The target is the resolvase/invertase-type recombinase catalytic domain-containing protein from an unclassified Rhizobium.

Target sequence: MQHRSEDRYIELTTRLRSVEAFCQFLSEGGTVRIAENDGAAFEDVTRVILSRQKREAEGLRKMRRNLFPESPDDDFPPSH

Starting binder sequence: EKEIEKILELFSKLGKIEIKDGGDRIIIEIPNEKIREILKKEVKNEESIEKILERFKEFFQYLPEIYPELKELIKEKKEKKKKKK

Predicted starting complex, target first:
């Protein structure tokens, strides 16, 4: 049963795809705004969350590369 | 073209997602004009409408996972305000 290794690779790849899709839509015009309570003015945090999610994606790439060094690295375009 | 209008109609209903959690409010928006630009660009790049829908589906499927990150960001900003007091 290769279930553990394949499942972990698929899980990392699926999450990486999701993170990258989120980053792409924010880069193309999506926004995220937060308010600390009902009365507070909304603060635009798009660039902050985009930066954090790009680092998350890079961390996922490094983790996948470390755990599966013989696997292909180019599932996704690196342009973002 | 009809496919693009269906996608635009869907996103006009979902283009603003507002979440209220314990008094905190989070708004995730994609303006309809930007969605229209993305769709026109992707069609010009020879992507099928099915591939375009799948990319938007992946975006919406990730939203539940981003909520904890947004909550942490709100908490961090609240803690900075406490320190300034």
């Amino acid at each position: 049963m290769q279930h553990r290794s394949e499942d972990r690779y698929i899980e990392l790849t699926t999450r990486l795809r999701s993170v990258e899709a989120f980053c792409q839509f924010l880069s193309e015009g999506g926004t995220v705004r937060i308010a600390e309570n009902d009365g507070a003015a909304f603060e635009d945090v798009t660039r902050v969350i985009l930066s954090r999610q790009k680092r998350e994606a890079e961390g996922l790439r490094k983790m996948r590369r470390n755990l599966f060094p013989e696997s292909p690295d180019d599932d996704f375009p690196p342009s973002h | 073209e009809k496919e693009i209008e269906k996608i635009l109609e869907l996103f006009s209903k979902l283009g603003k997602i507002e979440i209220k959690d314990g008094g905190d409010r989070i708004i995730i928006e994609i303006p309809n004009e930007k969605i229209r630009e993305i769709l026109k660009k992707e069609v010009k790049n020879e992507e099928s409408i099915e591939k375009i829908l799948e990319r938007f589906k992946e975006f919406f499927q990730y939203l539940p996972e981003i909520y904890p990150e947004l909550k942490e960001l709100i908490k961090e900003k609240k803690e900075k305000k406490k320190k300034k007091k």

Every structure, contact and verdict on binding given here was computed; none was measured in an experiment.

The first mutant carried K34E and K78Q. In the starting binder, Lys34 lay loosely near the target's Glu28 and Gly29, while Lys78 packed against the target's Glu36. The double mutant's affinity probably sank below that of the starting design, which remained the incumbent. The new contacts could not be modelled reliably. Both mutations removed a positive charge close to a target glutamate, and K34E put a negative one in its place, which may explain the loss. The pair was not separated, so neither mutation can be blamed alone.

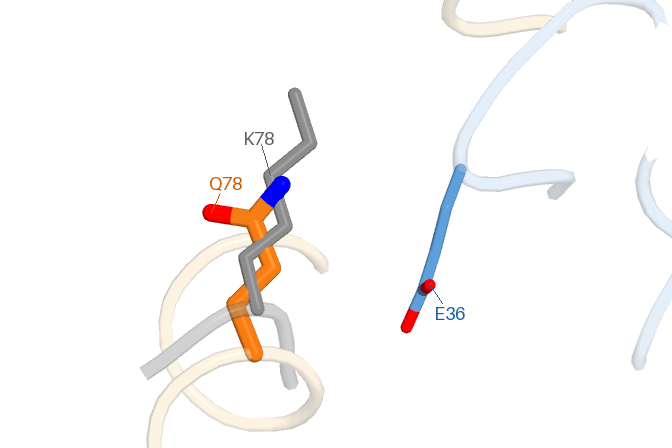
K78Q, with the old side chain in gray, the new one in orange and the target's Glu36 in blue. In every panel, a dashed line is a polar contact in that particular model; some don't hold up in repeat predictions, and the text doesn't count them.

The next mutant, E58L, changed a residue on the binder's third helix. Glu58 had only loose contact with the target's Arg17 and Ala21. With E58L, predicted binding came out stronger than for the incumbent, and the mutation was carried forward. Leu58 now packed on Arg17 and Ser18 of the target. Nearby, the binder's Ile38 gained contact with Phe25, Arg55 with Gln24, and Glu69 a hydrogen bond to Gln53, while the backbone of the binder's Glu29 lost one hydrogen bond to Thr31. The likely reason is that leucine offered a nonpolar surface that could settle against the target where glutamate had not.

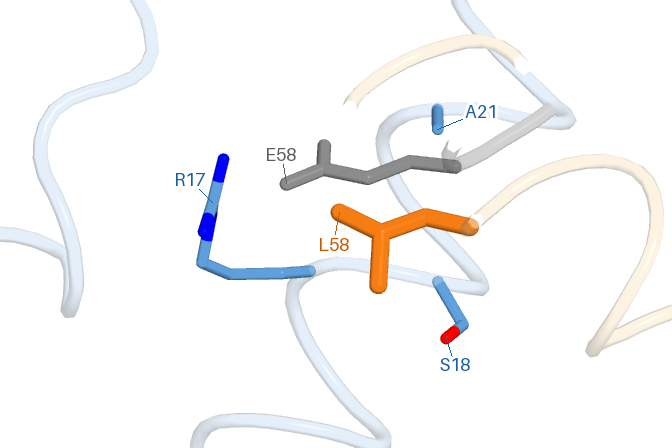
E58L beside the target's Arg17, Ser18 and Ala21.

Four mutations were then combined: D24N, I28S, F56L and L73M. Asp24 sat loosely by the target's Ala35 and Glu36. Ile28 packed on Val32, Phe56 on Phe25, and Leu73 on Ile34, Val45, Val48 and Ile49. Predicted binding of the binder to the target, given these four, dropped sharply, and the incumbent stood. No dependable contacts could be assigned to the new side chains. I28S exchanged a nonpolar side chain for a small polar one opposite a valine, a plausible source of some of the loss, but the four effects cannot be told apart.

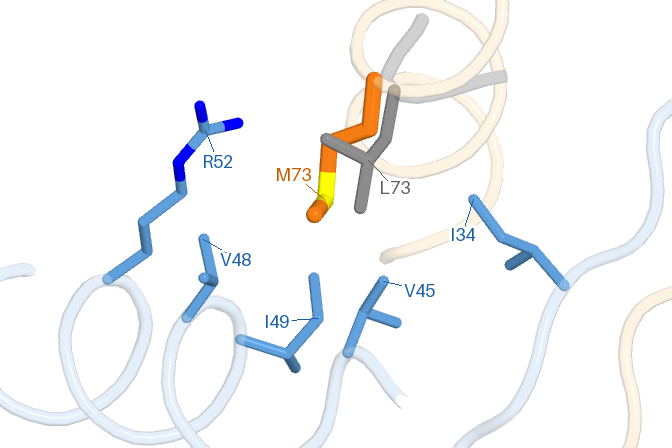
L73M beside the target's Ile34, Val45, Val48, Ile49 and Arg52.

Y62R came next, alone. Tyr62, on the third helix, packed on the target's Ser18, Val19, Phe22 and Gln53 and formed a hydrogen bond to Gln53. The mutant's affinity probably stayed level with the incumbent's, so Tyr62 was kept. Arg62 still packed on Val19 and Phe22 and kept the hydrogen bond to Gln53. It gained a salt bridge with the target's Glu56, but it also lay near the like-charged Arg15. A favorable and an unfavorable charge contact may roughly have offset each other.

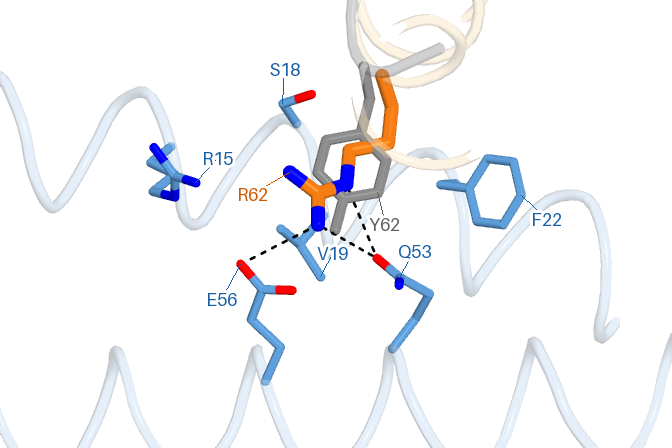
Y62R beside the target's Arg15, Ser18, Val19, Phe22, Gln53 and Glu56.

The following mutant joined R25Y, K34E, E42Q and L58V. Arg25, on a strand, paired backbone to backbone with the target's Ala35 and packed on Phe42. Lys34 packed on Glu28, Glu42 lay near that same glutamate despite the like charge, and Leu58 packed on Arg17 and Ser18. With all four mutations, computed binding came out far weaker than for the incumbent, which was retained. The new contacts could not be resolved with confidence. K34E again set a negative charge near the target's Glu28, which probably did not help, though its share of the loss is unknown.

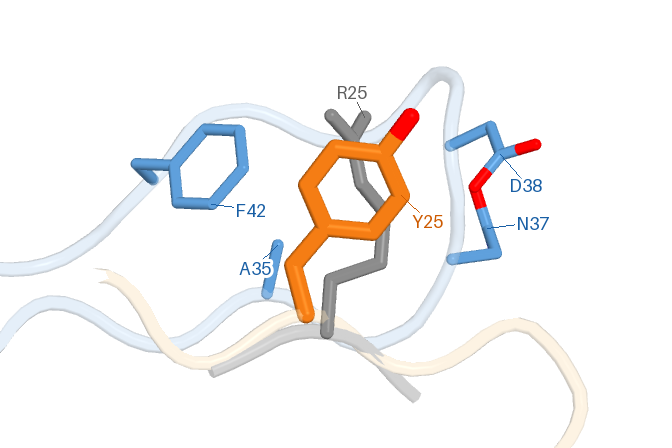
R25Y beside the target's Ala35, Asn37, Asp38 and Phe42.

K75R altered a third-helix residue with no steady contact to the target. Predicted binding, given K75R, rose, and the mutant became the incumbent. Arg75 did not touch the target either. The changes lay elsewhere: the side chain of the binder's Glu29 gained a hydrogen bond to Thr31, and Pro31 packed on Phe25 and Glu28, while Ile38 lost its contacts with those same two residues. The mutation preserved the positive charge, and the contacts do not explain the gain.

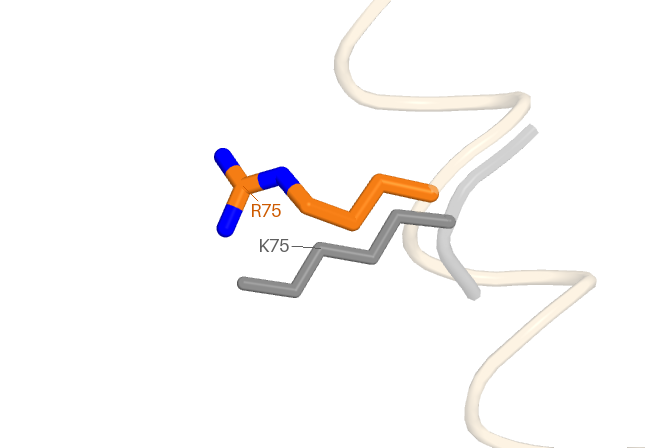
K75R, at a position with no target residue close enough to be drawn.

Another fourfold mutant brought together I26E, L58H, Y62S and E65Y. Ile26 lay loosely near the target's Arg33 and Ile34, and Leu58 packed on Arg17. Tyr62 held its packing on Ser18, Val19, Phe22 and Gln53 and its hydrogen bond to Gln53, and Glu65 formed a salt bridge with Arg15. The mutant's affinity probably sank far below the incumbent's, and it was set aside. The new side chains had no reliable modelled contacts. Serine is too small to replace tyrosine's broad packing surface, which may account for part of the loss, but the design does not isolate it.

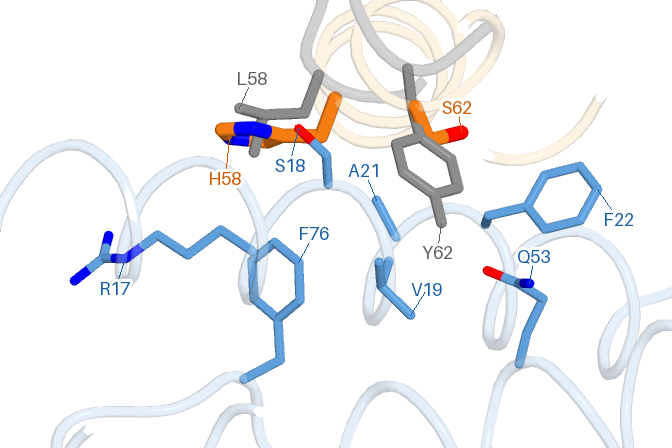
Y62S and L58H beside the target's Arg17, Ser18, Val19, Ala21, Phe22, Gln53 and Phe76.

K77Y was tested by itself. Lys77 packed on the target's Ile34 and Glu43 and made a salt bridge with Glu43. With K77Y, binding was predicted to be weaker than for the incumbent, which held its place. Tyr77 in fact touched more of the target, packing on Ile34, Glu43, Val45 and Val48 and hydrogen-bonding to Glu43. The binder shifted as a whole, however, and the backbone pairing between its Gly23 and the target's Asp38 was lost. Tyrosine cannot supply the positive charge that lysine had offered Glu43, and the added packing apparently did not make up for it.

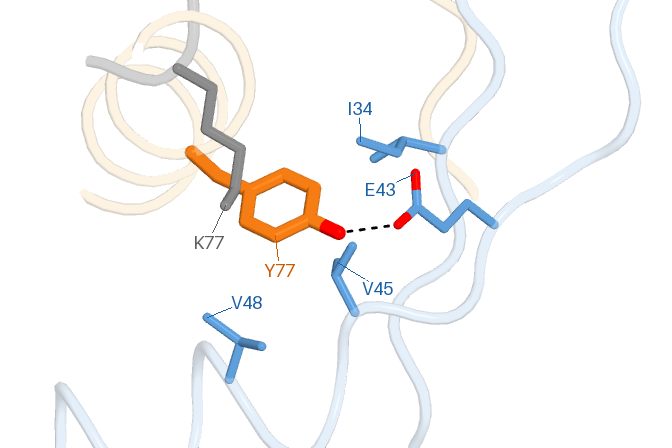
K77Y beside the target's Ile34, Glu43, Val45 and Val48, with the old binder laid onto the new pose.

The next mutant combined I28V, I30F, Y62H and K81F. Ile28 packed on the target's Val32, and Ile30, in a loop, lay loosely by Gly30. Tyr62 had its contacts with Ser18, Val19, Phe22 and Gln53, and Lys81 packed on and formed a salt bridge with Glu36. Predicted binding, given this set, dropped, and the incumbent was unchanged. Val28 kept Val32, and Phe30 packed on Phe25, Glu28, Gly29 and Gly30. His62 kept most of tyrosine's contacts, including the hydrogen bond, but Phe81 had no steady contact at all. Losing the charge pair with Glu36 is a likely contributor, although four mutations changed together.

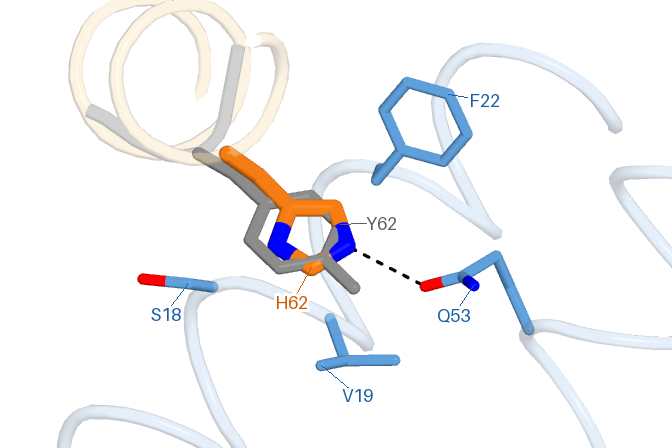
Y62H beside the target's Ser18, Val19, Phe22 and Gln53.

F60R, Q61M, Y62R and K81R were then introduced together. Phe60 and Gln61 had no steady contact with the target; Tyr62 and Lys81 had the contacts already described. This mutant's affinity probably rose above the incumbent's, and all four mutations were carried forward. Arg60 and Met61 remained out of contact. Arg62 packed on Ser18, Val19 and Phe22, hydrogen-bonded to Gln53 and bridged to Glu56, again close to Arg15. Arg81 kept both the packing and the salt bridge with Glu36. Every contact residue in the set thus kept or gained a charge pair, which may have helped. Yet Y62R alone had been predicted neutral in an earlier incumbent, so the source of the gain stays open.

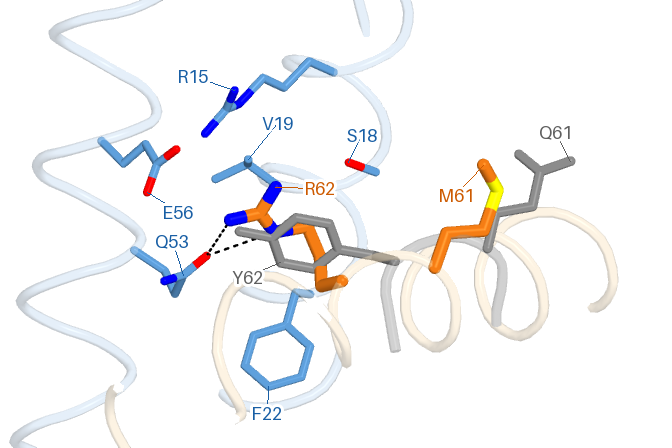
Y62R and Q61M beside the target's Arg15, Ser18, Val19, Phe22, Gln53 and Glu56.

G23P and R25D followed as a pair. Gly23, in a loop, paired through its backbone with the target's Asn37 and Asp38. Arg25 paired through its backbone with Ala35, packed on Phe42 and formed a salt bridge with Asp38. With both mutations, modelled binding came out far weaker than for the incumbent, which was kept. Pro23 retained the pairing with Asp38 but not with Asn37. Asp25 retained Ala35 and Phe42 but lost the salt bridge. Placing a negative charge near the target's Asp38 was probably unfavorable, though the proline may have done harm as well.

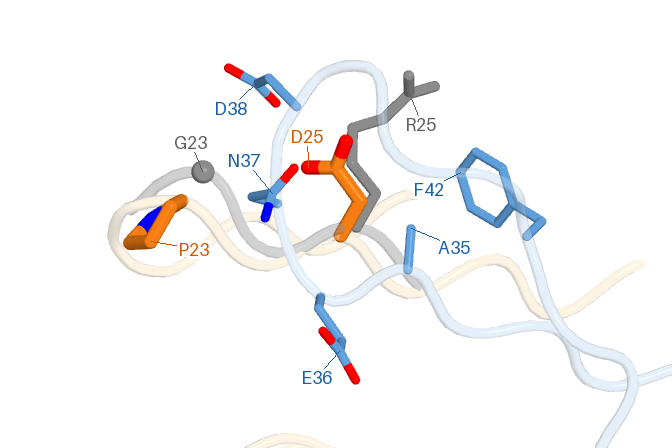
R25D and G23P beside the target's Ala35, Glu36, Asn37, Asp38 and Phe42.

L70I tested a subtle change of shape. Leu70 packed on the target's Val32, Ile34 and Ile49. Predicted binding, given L70I, dropped by a large margin, and leucine stayed. Ile70 kept only Val32, and at a distance Arg62 lost its packing on Val19 and its hydrogen bond to Gln53. The two side chains are equally nonpolar, so the likely fault is the different branching, which seems to have fitted this pocket less well.

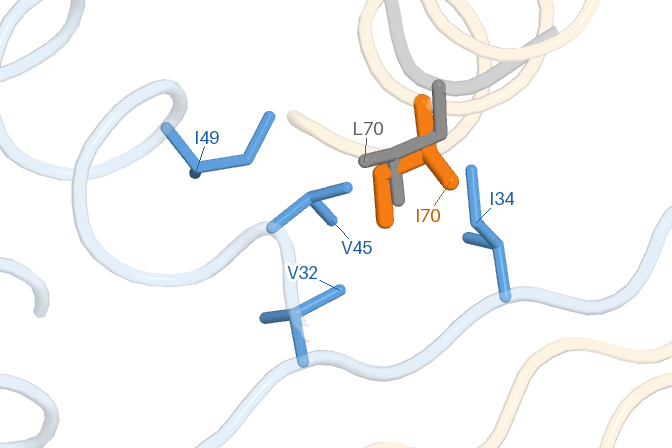
L70I beside the target's Val32, Ile34, Val45 and Ile49.

The next mutant held E29M, F56L, L58I and R81V. Glu29 paired backbone to backbone with the target's Thr31 and formed a salt bridge with Arg33. Phe56 packed on Phe25, Leu58 on Ser18, and Arg81 packed on and bridged to Glu36. The mutant's affinity probably sank far below the incumbent's, so nothing was carried forward. The model gave no trustworthy contacts for the new residues. E29M and R81V each removed a charge that had an opposite partner on the target, a reasonable partial explanation for a result that four mutations share.

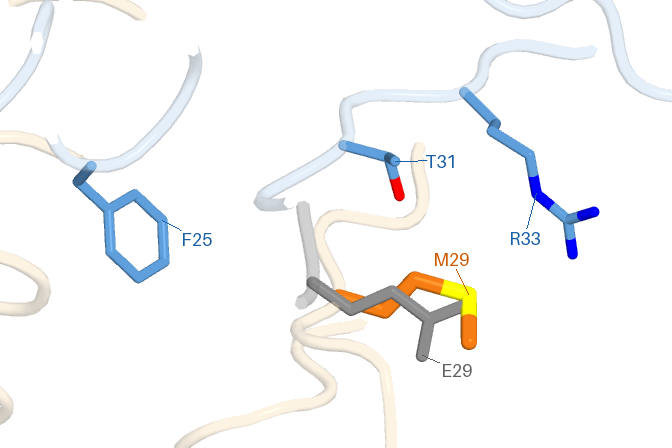
E29M beside the target's Phe25, Thr31 and Arg33.

E69M was made alone. Glu69 lay loosely near the target's Ile49, Arg52 and Gln53. With E69M, binding was predicted to be much weaker than for the incumbent, which remained in place. Met69 packed more fully, on Phe22, Ile49 and Gln53, but the neighboring Arg62 lost its packing on Val19 and its hydrogen bond to Gln53. Loss of a negative charge near the target's Arg52 may also have counted; the extra packing evidently did not compensate.

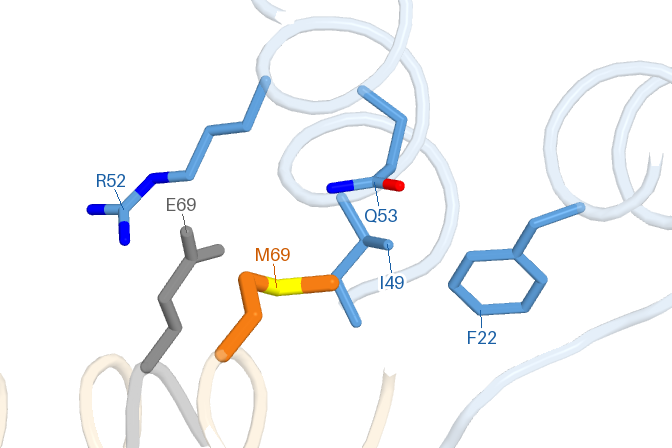
E69M beside the target's Phe22, Ile49, Arg52 and Gln53.

L58I returned, now with E65S. Leu58 packed on the target's Ser18, and Glu65 formed a salt bridge with Arg15. Predicted binding, given the pair, dropped steeply, and the incumbent was retained. Ile58 was left with loose contact to Ala21, and Ser65 with loose contact to Arg15. Leu70 also lost its packing on Val32 and Ile34. Serine carries no charge to pair with Arg15, which probably contributed, but the two mutations were not separated.

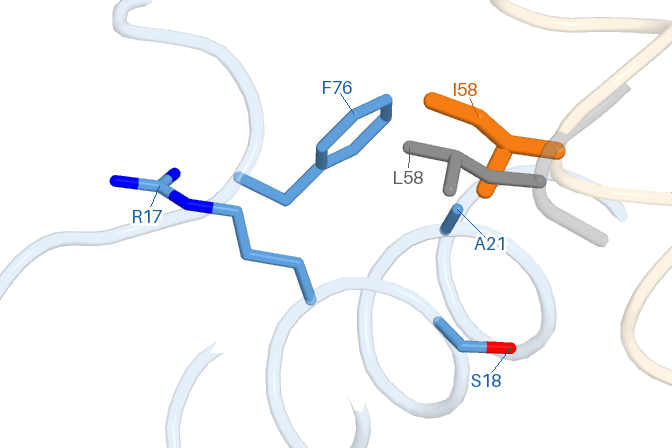
L58I beside the target's Arg17, Ser18, Ala21 and Phe76.

I30M and I66V were then paired. Ile30 packed on the target's Phe25, and Ile66, on the third helix, on Phe22 and Gln53. The mutant's affinity probably rose above the incumbent's, and both mutations were adopted. Met30 packed on Phe25, Glu28 and Gly30, while Val66 kept both of its predecessor's contacts. Methionine's longer, flexible side chain may have reached more of the target, but the gain belongs to the pair.

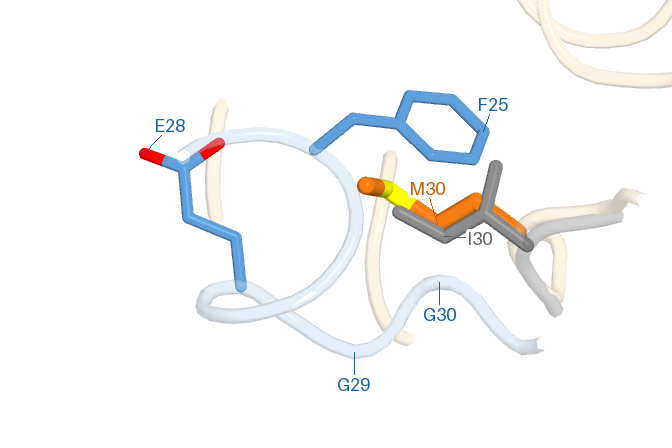
I30M beside the target's Phe25, Glu28, Gly29 and Gly30.

K34V put a nonpolar residue where Lys34 had packed on the target's Gly29. With K34V, computed binding came out weaker than for the incumbent, and lysine was kept. Val34 made only loose contact with Glu28 and Gly29. It could not offer a positive charge near Glu28, which is probably why it fell short.

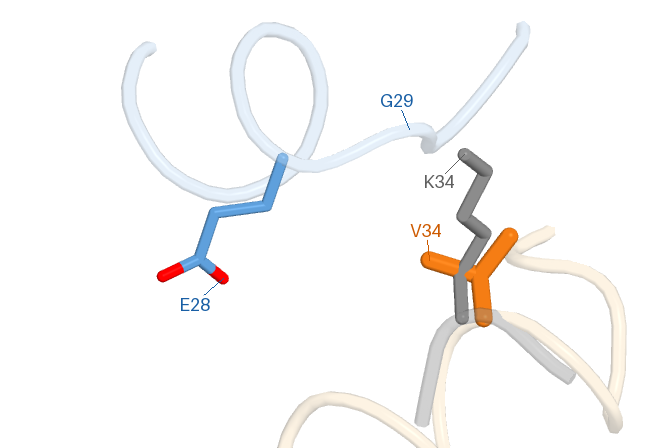
K34V beside the target's Glu28 and Gly29.

The overall best was therefore the incumbent bearing I30M, E58L, F60R, Q61M, Y62R, I66V, K75R and K81R, predicted to bind far better than the starting design.

Final binder sequence: EKEIEKILELFSKLGKIEIKDGGDRIIIEMPNEKIREILKKEVKNEESIEKILERFKLFRMRLPEVYPELKELIREKKEKRKKKK

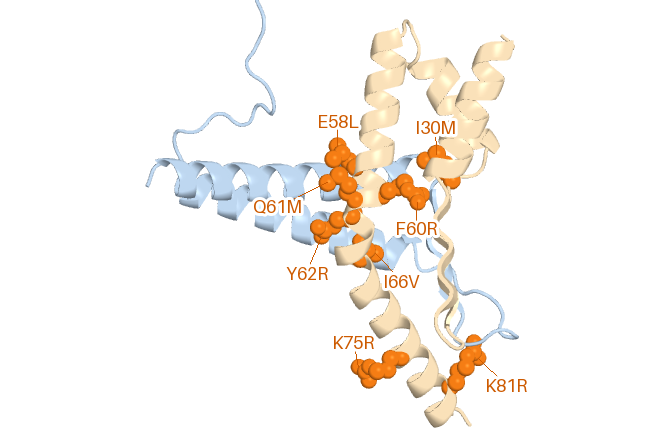
The whole final complex, with the target in pale blue, the binder in pale orange and the side chains that differ from the start as orange spheres.

The predictions favor a binder that lays a strand along the target's own strand and a long helix across its nonpolar patch. On the strand, residues 25, 27 and 29 pair through their backbones with the target's Ala35, Arg33 and Thr31. Arginine suits position 25, near Asp38, and glutamate suits position 29, opposite Arg33, though both were changed only in combinations.

On the long helix, position 70 wants leucine: even isoleucine, tested alone, was predicted to be much worse. Position 58 favors leucine over glutamate; valine, histidine and isoleucine appeared there only in losing combinations. Phe56 and Leu73 also pack on nonpolar target residues and are best left alone, with the same caution. Position 62 accepts tyrosine or arginine, provided the side chain is large enough to reach Val19, Phe22 and Gln53. Position 66 tolerates valine, and loop position 30 methionine, as a pair.

Around this core, charge should complement the target. Positive side chains are favored at 34, 77 and 81, near Glu28, Glu43 and Glu36, and probably at 78, also by Glu36. Negative ones are favored at 69, near Arg52, and probably at 65, opposite Arg15. What to avoid is trading these charges for nonpolar bulk: at 77 and 69, added packing did not rescue the predicted affinity. Finally, K75R shows that a residue without target contact can still shift the prediction, for reasons the contacts do not reveal.